A protein surface that mixes oily side chains, charges and exposed backbone poses an awkward problem: a partner has to displace water from it without stranding the polar groups that the water was satisfying. Our target, a rubredoxin-like domain-containing protein from unclassified Theionarchaea, offers such a surface, built almost entirely from loops. Every binding outcome and structure described here comes from computation, and none has been measured.

The target sequence is: MVTAYECESCYTVVYTEGKEKPFCPICRGRMLEKEESIPKKAKKITCPKCDREFYMMREPFKCPFCDYNFSLGTYW

The starting design, a helical minibinder of 88 residues, is: SNRLFRIIIRLARRIIHLLRNGMDRGEAERLLRIIIEILRKLREKAKSKKARNYYEIFIETLERMLKRGDDEGIVRILDNIIDIFAAA

The two are predicted to dock like this:
């Protein structure tokens, strides 16, 4: 089952099928479970360090589970 | 590395210091607005869509937290900005 989590500070939403509670991938803030179905446009993201999967509507900065930096290799 | 990234990192560390120690919040806000202006300039010159998206998210999140007076959120975002630009 996909569970939605919303950041209490910046309102970023993460969707995950796992049981582990994510930290906010944008601001590292605490996330609270919310009742919301995953949007069809949400992109599936797999962390290359920990292999955990999650879904977001925007780009993550950090992995919500292992803090891997998704910005590595960005052409700024 | 980008000179503007180094300037942002230096300003961010100063703001974090001020906010964590309950010092001169007016100065912290002034410096934060300078960071936001630099990010807007970087967004205009972004070399990829991913870079532009990151700049946009930084700006939006910082502006929201500043408007709400969310000092802890500001510190957390600035820590992320430091990590991201130091690795750039």

The binder meets the target mainly through helices 3 and 4. Its Y54, I57, F58 and I84 gather around the target's F61, while its F5, A51, Y55, F85 and A88 help surround the target's last residue, W76. Binder arginines reach toward the target's S9 and C10. Each mutant is made from, and compared with, the best design so far, which we call the incumbent.

The first mutant combines F58W in helix 3 with D79E in helix 4, and its predicted binding outlook is negative. The binder's F58 rests against the target's F61, and the larger tryptophan touches W76 as well. Position 79 makes no lasting contact with either acid. Meanwhile, the binder's Y54 loses hydrogen bonds to the target backbone at F70 and S71, and its N80 loses one to the target's K62. The indole may nudge its neighbors aside, although the two mutations cannot be judged separately. Neither is kept.

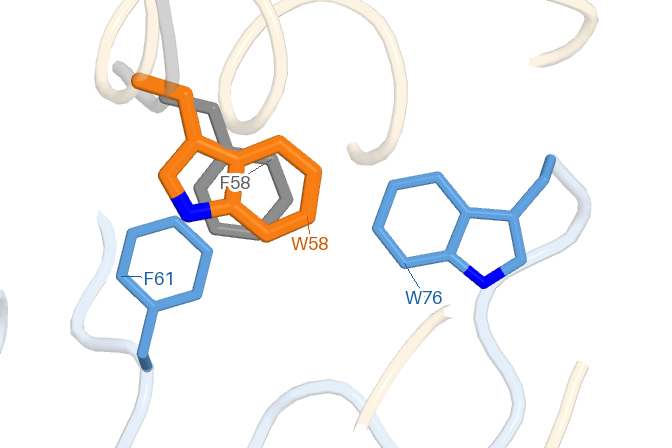
F58W beside the target's F61 and W76, with the old side chain in gray, the new one in orange and target residues in blue. Throughout, dashed lines are the polar contacts of just the one model drawn; the description keeps to bonds found in a majority of the models.

For the mutant carrying F5L in helix 1 and E56F in helix 3, the predicted affinity holds steady. Leucine takes over the phenylalanine's contact with the target's W76, and position 56 only grazes the target's R58 before and after. The binder's K47 and S48 lose hydrogen bonds to the target's tail, apparently at little net cost. The incumbent stays.

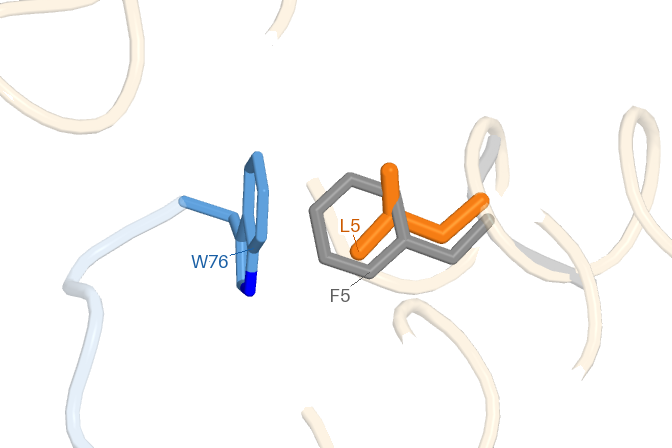
F5L next to the target's W76.

With A12S, the modelled strength of binding persists. This helix 1 position has no stable contact with the target as alanine or serine, and the mutation is not adopted. Notice that the hydrogen bond from the binder's Y54 to the backbone of the target's S71 disappears here too, so we should be wary of blaming any decline on that bond alone.

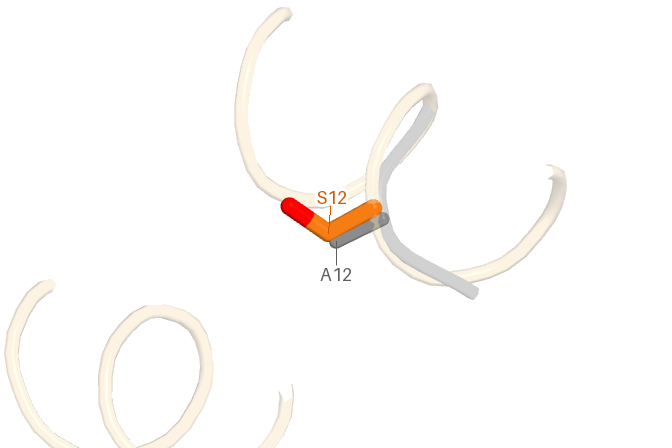
A12S, with no target residue near enough to be drawn.

As far as binding the target goes, A51I in helix 3 together with I84Y in helix 4 is predicted to be highly detrimental. The binder's A51 and I84 both lie against the target's W76, and both replacements lose it. I51 meets the target's T74 instead, while Y84 keeps F61 and S71 and picks up Y75. The binder's K47 and S48 also let go of Y75. Added bulk probably rearranges the target's tail, though either mutation could be responsible. Both are discarded.

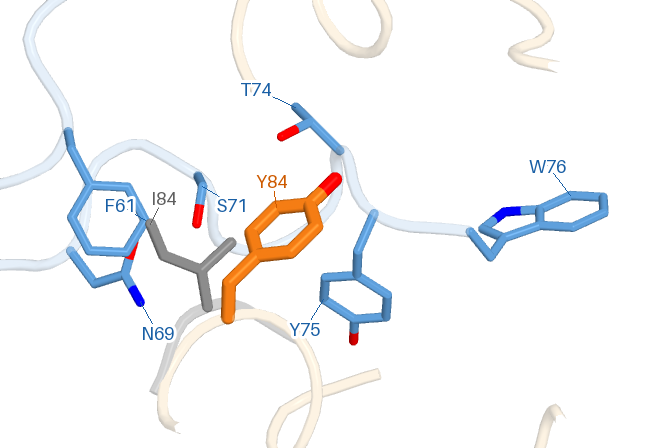
I84Y among the target's F61, N69, S71, T74, Y75 and W76.

Predicted binding with A88S, at the binder's C-terminus, worsens. Alanine makes a nonpolar contact with the target's W76, whereas serine forms a hydrogen bond to it, and the binder's Y54 loses its bonds to the target backbone at F70 and S71. A new hydrogen bond need not be a net gain, because the hydroxyl gives up water to make it. That may be the trouble here, and alanine stays.

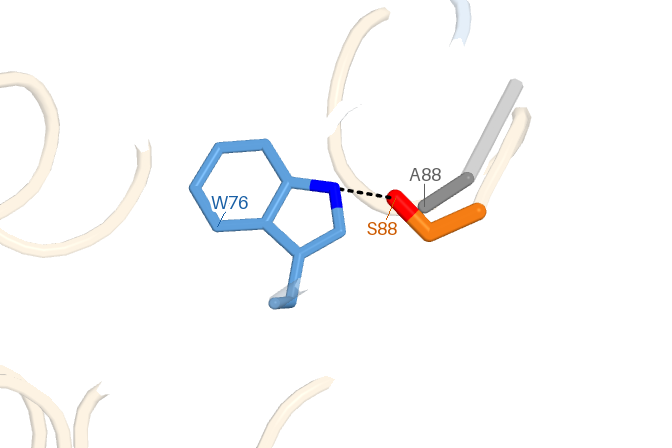
A88S alongside the target's W76.

For Y54R with I57H, both in helix 3, the computed outlook is strongly negative. In the incumbent, the binder's Y54 touches the target's E59, F61, S71 and W76 and hydrogen bonds to the nearby backbone, while its I57 covers the target's I26, R58, E59 and F61. The mutant cannot be placed reliably on the target, so there are no new contacts to interpret. Making both central side chains more polar plausibly undoes the hydrophobic core of the interface. The pair is rejected.

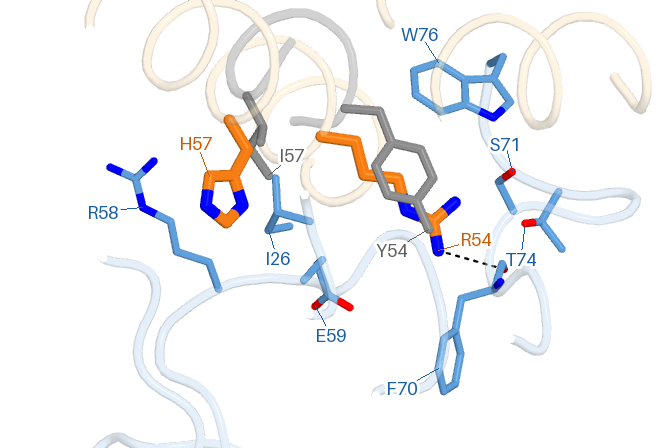
Y54R and I57H, shown with the target's I26, R58, E59, F70, S71, T74 and W76.

For the N53E mutant, also in helix 3, the predicted affinity improves. Asparagine hardly reaches the target's E59, but the longer glutamate lies against it and hydrogen bonds to its backbone. This brings negative charges close together, which would ordinarily count against a mutation. The backbone bond and closer fit seem to outweigh the repulsion, perhaps because water can still screen the charges. N53E enters the incumbent.

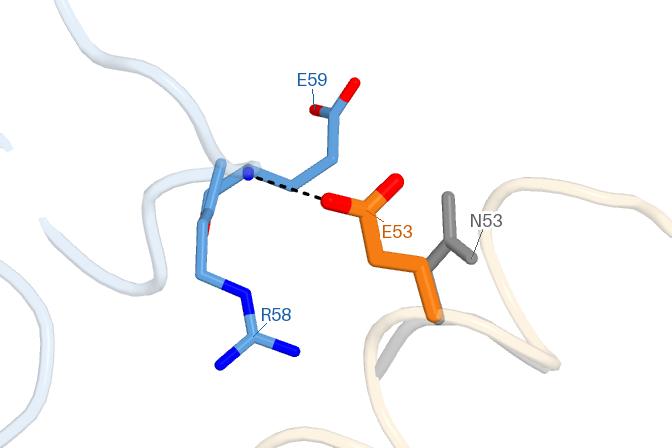
N53E near the target's R58 and E59.

With I77W in helix 4, the expected strength of binding shrinks sharply. Isoleucine sits against the target's I26, C27 and F61, and tryptophan touches the same residues. Some contacts even appear elsewhere, while the binder's Y54 again loses its bond to the target's S71. These changes do not explain so large a decline; a rigid indole may simply fit this space poorly. I77 is retained.

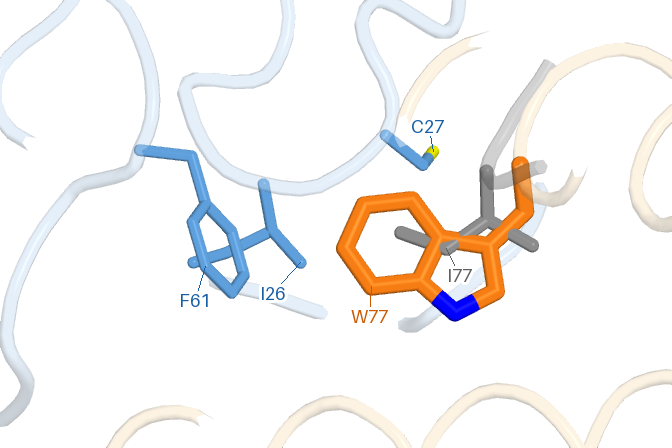
I77W against the target's I26, C27 and F61.

As far as binding goes, F5H is predicted to be neutral. Histidine lies against the target's W76 as phenylalanine does, although the binder's R68 loses a hydrogen bond to the target's Y11 and its R76 slips away from the target's G29. Taken with the earlier leucine, this suggests that position 5 is a forgiving edge of the interface. The incumbent is unchanged.

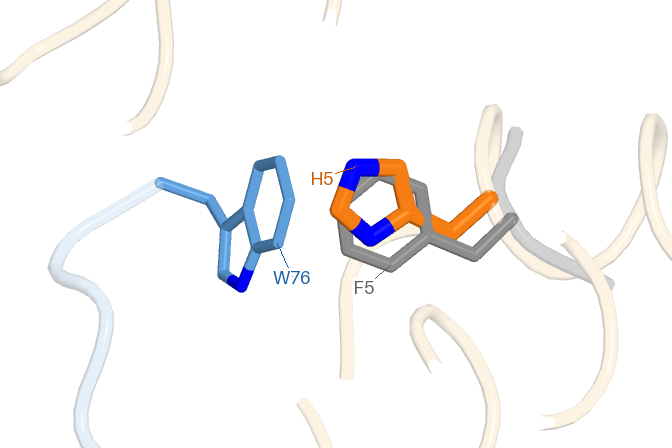
F5H beside the target's W76.

Modelled binding with N80V, in helix 4, improves. Asparagine hydrogen bonds to the target's K62 and to the backbone of its I26. Valine can do neither, and settles against the target's C27 and F61 instead. The binder's Y54 and R76 also give up bonds to the target backbone. Evidently the predictions can favor a mutant with less hydrogen bonding, probably because valine extends the nonpolar cluster around the target's F61 and is cheaper to remove from water. N80V joins N53E in the incumbent.

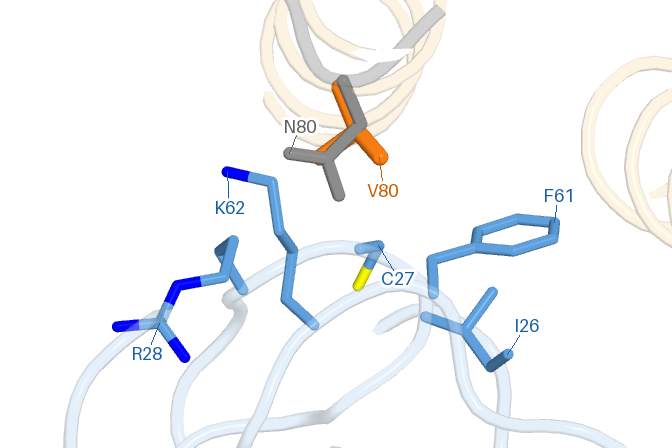
N80V with the target's I26, C27, R28, F61 and K62.

The predicted binding outlook for I84G is negative. Isoleucine spans the target's F61, S71 and W76, whereas glycine loses W76 and only brushes F61, N69 and S71. The binder's I57 and I77 lose touch with the target's F61 too, which suggests that I84 helps hold the cluster together. Glycine's flexibility may also weaken the end of helix 4. Isoleucine stays.

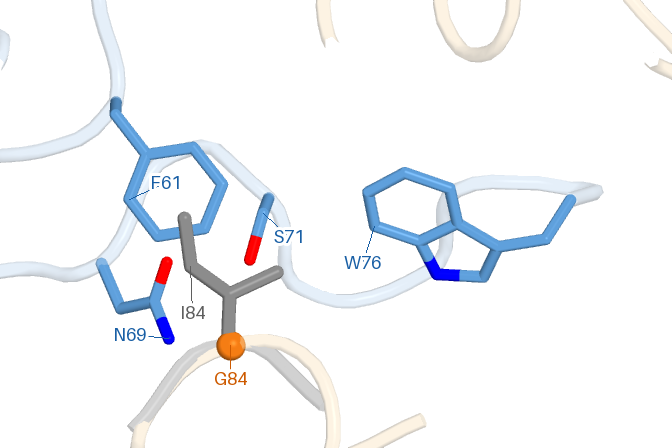
I84G near the target's F61, N69, S71 and W76.

For the mutant with Y54W and Y55I in helix 3, the computed affinity declines steeply. Tryptophan keeps the target's E59 and S71 and meets F70, but gives up the tyrosine's contacts with P60, F61 and W76, including the hydrogen bond to the P60 backbone. I55 still touches the target's W76, as Y55 does, while the binder's K47 and K50 lose bonds to the target backbone. The contacts point toward position 54, though the pairing prevents a firm assignment. Both tyrosines remain.

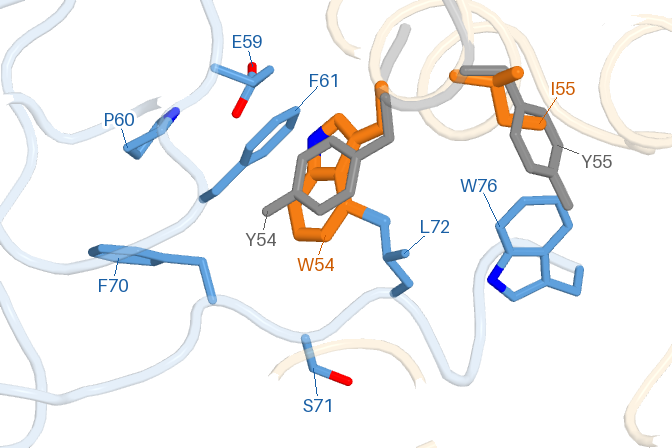
Y54W and Y55I, with the target's E59, P60, F61, F70, S71, L72 and W76.

With K47R, in the loop before helix 3, the predicted strength of binding persists. Both side chains lie along the target's Y75 and W76, and the backbone-to-backbone hydrogen bond with W76 survives. That is reasonable, since both residues are long and positively charged, and the bond uses no side-chain atoms. The incumbent keeps its lysine.

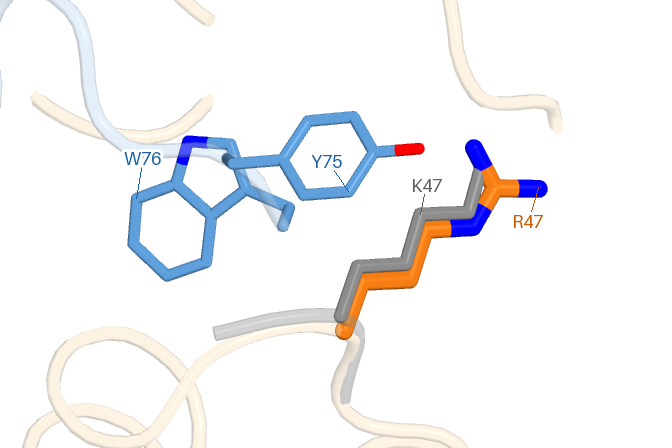
K47R along the target's Y75 and W76.

As far as binding the target goes, V80D is expected to be severely detrimental. Aspartate forms salt bridges with the target's R28 and K62 and still touches F61, but loses valine's contact with C27. Elsewhere, the binder's K47 loses its backbone bond to the target's W76. Charge pairing looks attractive, yet a carboxylate is costly to strip of water beside an aromatic ring. That cost would explain the predicted order here: valine, then asparagine, with charged aspartate apparently last. V80 stays.

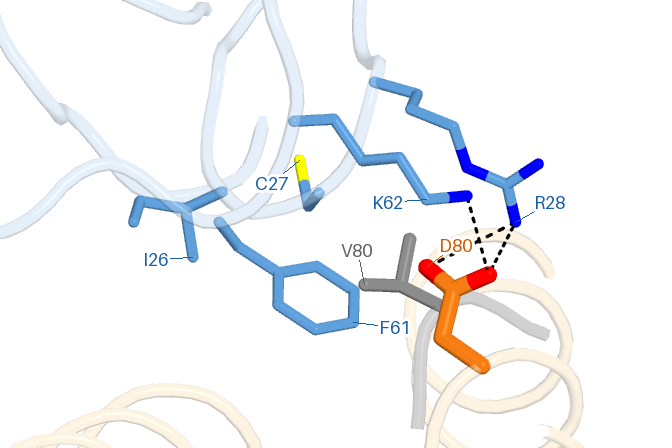
V80D among the target's I26, C27, R28, F61 and K62.

Predicted binding with A51V and Y54K worsens greatly. Valine preserves alanine's contact with the target's W76. Lysine reaches the target's E59, F61 and L72 and bonds to the S71 backbone, but lacks the tyrosine's contact with W76 and its bond to P60. The binder's F5 and K47 also lose interactions with the target's tail. A flexible, charged chain is probably a poor substitute for the ring, although extra bulk at position 51 may contribute. Neither mutation is carried forward.

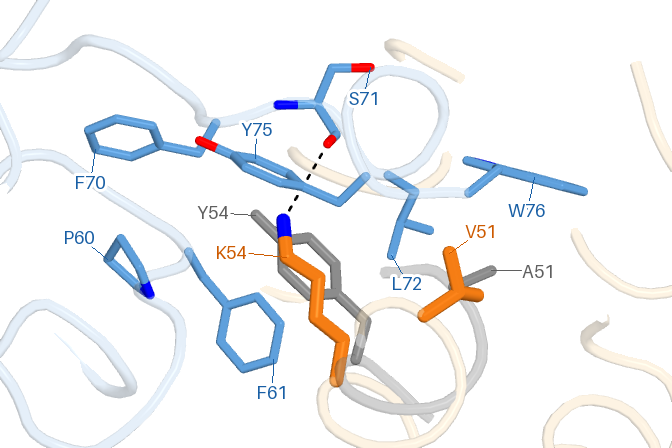
Y54K and A51V, with the target's P60, F61, F70, S71, L72, Y75 and W76.

For F58M with I77M, the modelled binding outlook is positive. Each methionine keeps its predecessor's partners: the target's F61 for position 58, and I26, C27 and F61 for position 77. The binder's Y54 regains its bond to the target's S71 and its D70 bonds to the target's S9, while its R76 withdraws from the target's C27 and R28. Flexible methionines may mold to this surface better than the earlier tryptophans, but neither can claim the gain alone. Both enter the incumbent.

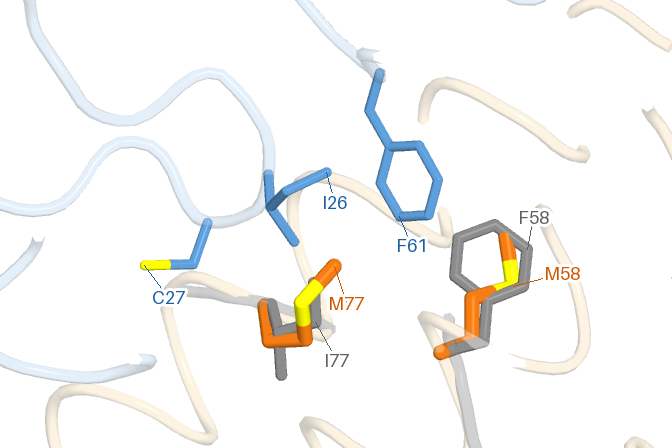
I77M and F58M around the target's I26, C27 and F61.

For the mutant with E60Q and R68E in helix 3, the predicted affinity holds steady. Glutamine gives up the salt bridge to the target's R58. E68 only skims the target's S9 and Y11, to which the arginine hydrogen bonds, and the binder's R64 loses its bond to the backbone of the target's C10. These peripheral interactions seem to add little beyond what water provides. The incumbent stands.

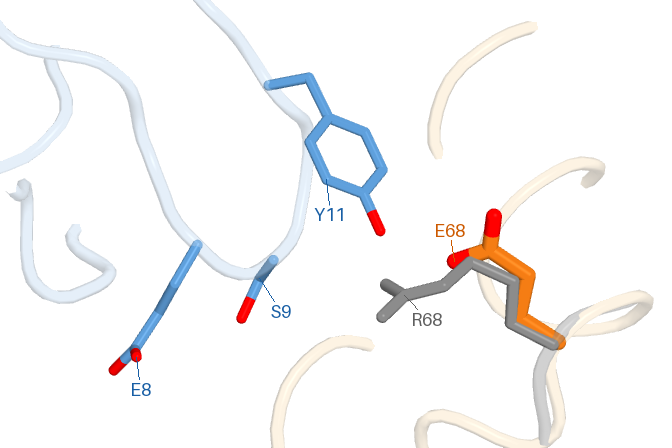
R68E near the target's E8, S9 and Y11.

The best design overall carries N53E, F58M, I77M and N80V. It is predicted to bind far better than the starting design, and its interface is modelled with confidence.

Its sequence is: SNRLFRIIIRLARRIIHLLRNGMDRGEAERLLRIIIEILRKLREKAKSKKAREYYEIMIETLERMLKRGDDEGIVRMLDVIIDIFAAA

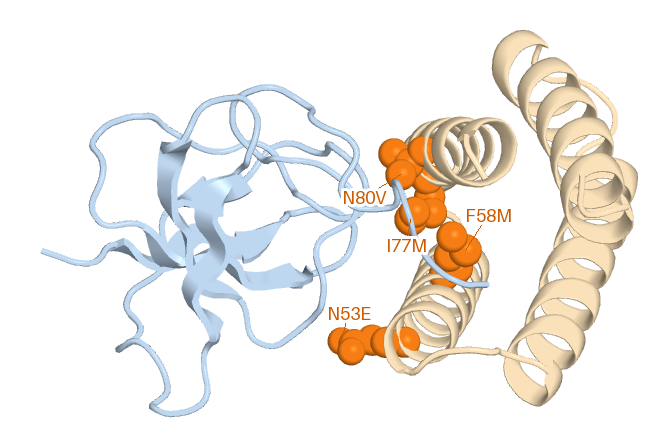
The whole final complex, with the target in pale blue, the binder in pale orange and side chains that differ from the start as orange spheres.

What the predictions favor against this target is a closely fitted nonpolar surface over its I26, C27, F61 and W76. On the binder, that means isoleucines at 57 and 84, valine at 80, methionines at 58 and 77 taken as a pair, and alanines at 51 and 88. Tyrosine at 54 links the target's F61 and W76 while bonding to its backbone; every mutant replacing it fares far worse, though each carries a second mutation. Glutamate at 53 is favored, apparently for reaching the backbone of the target's E59. Positions 5, 12, 47, 56, 60 and 68 tolerate the substitutions tried. The predictions discourage tryptophan at 77, glycine at 84, serine at 88 and aspartate at 80, and more tentatively extra bulk at 51, 58 or 84. Near the target's aromatic rings, they prefer a good nonpolar fit to an added hydrogen bond or salt bridge.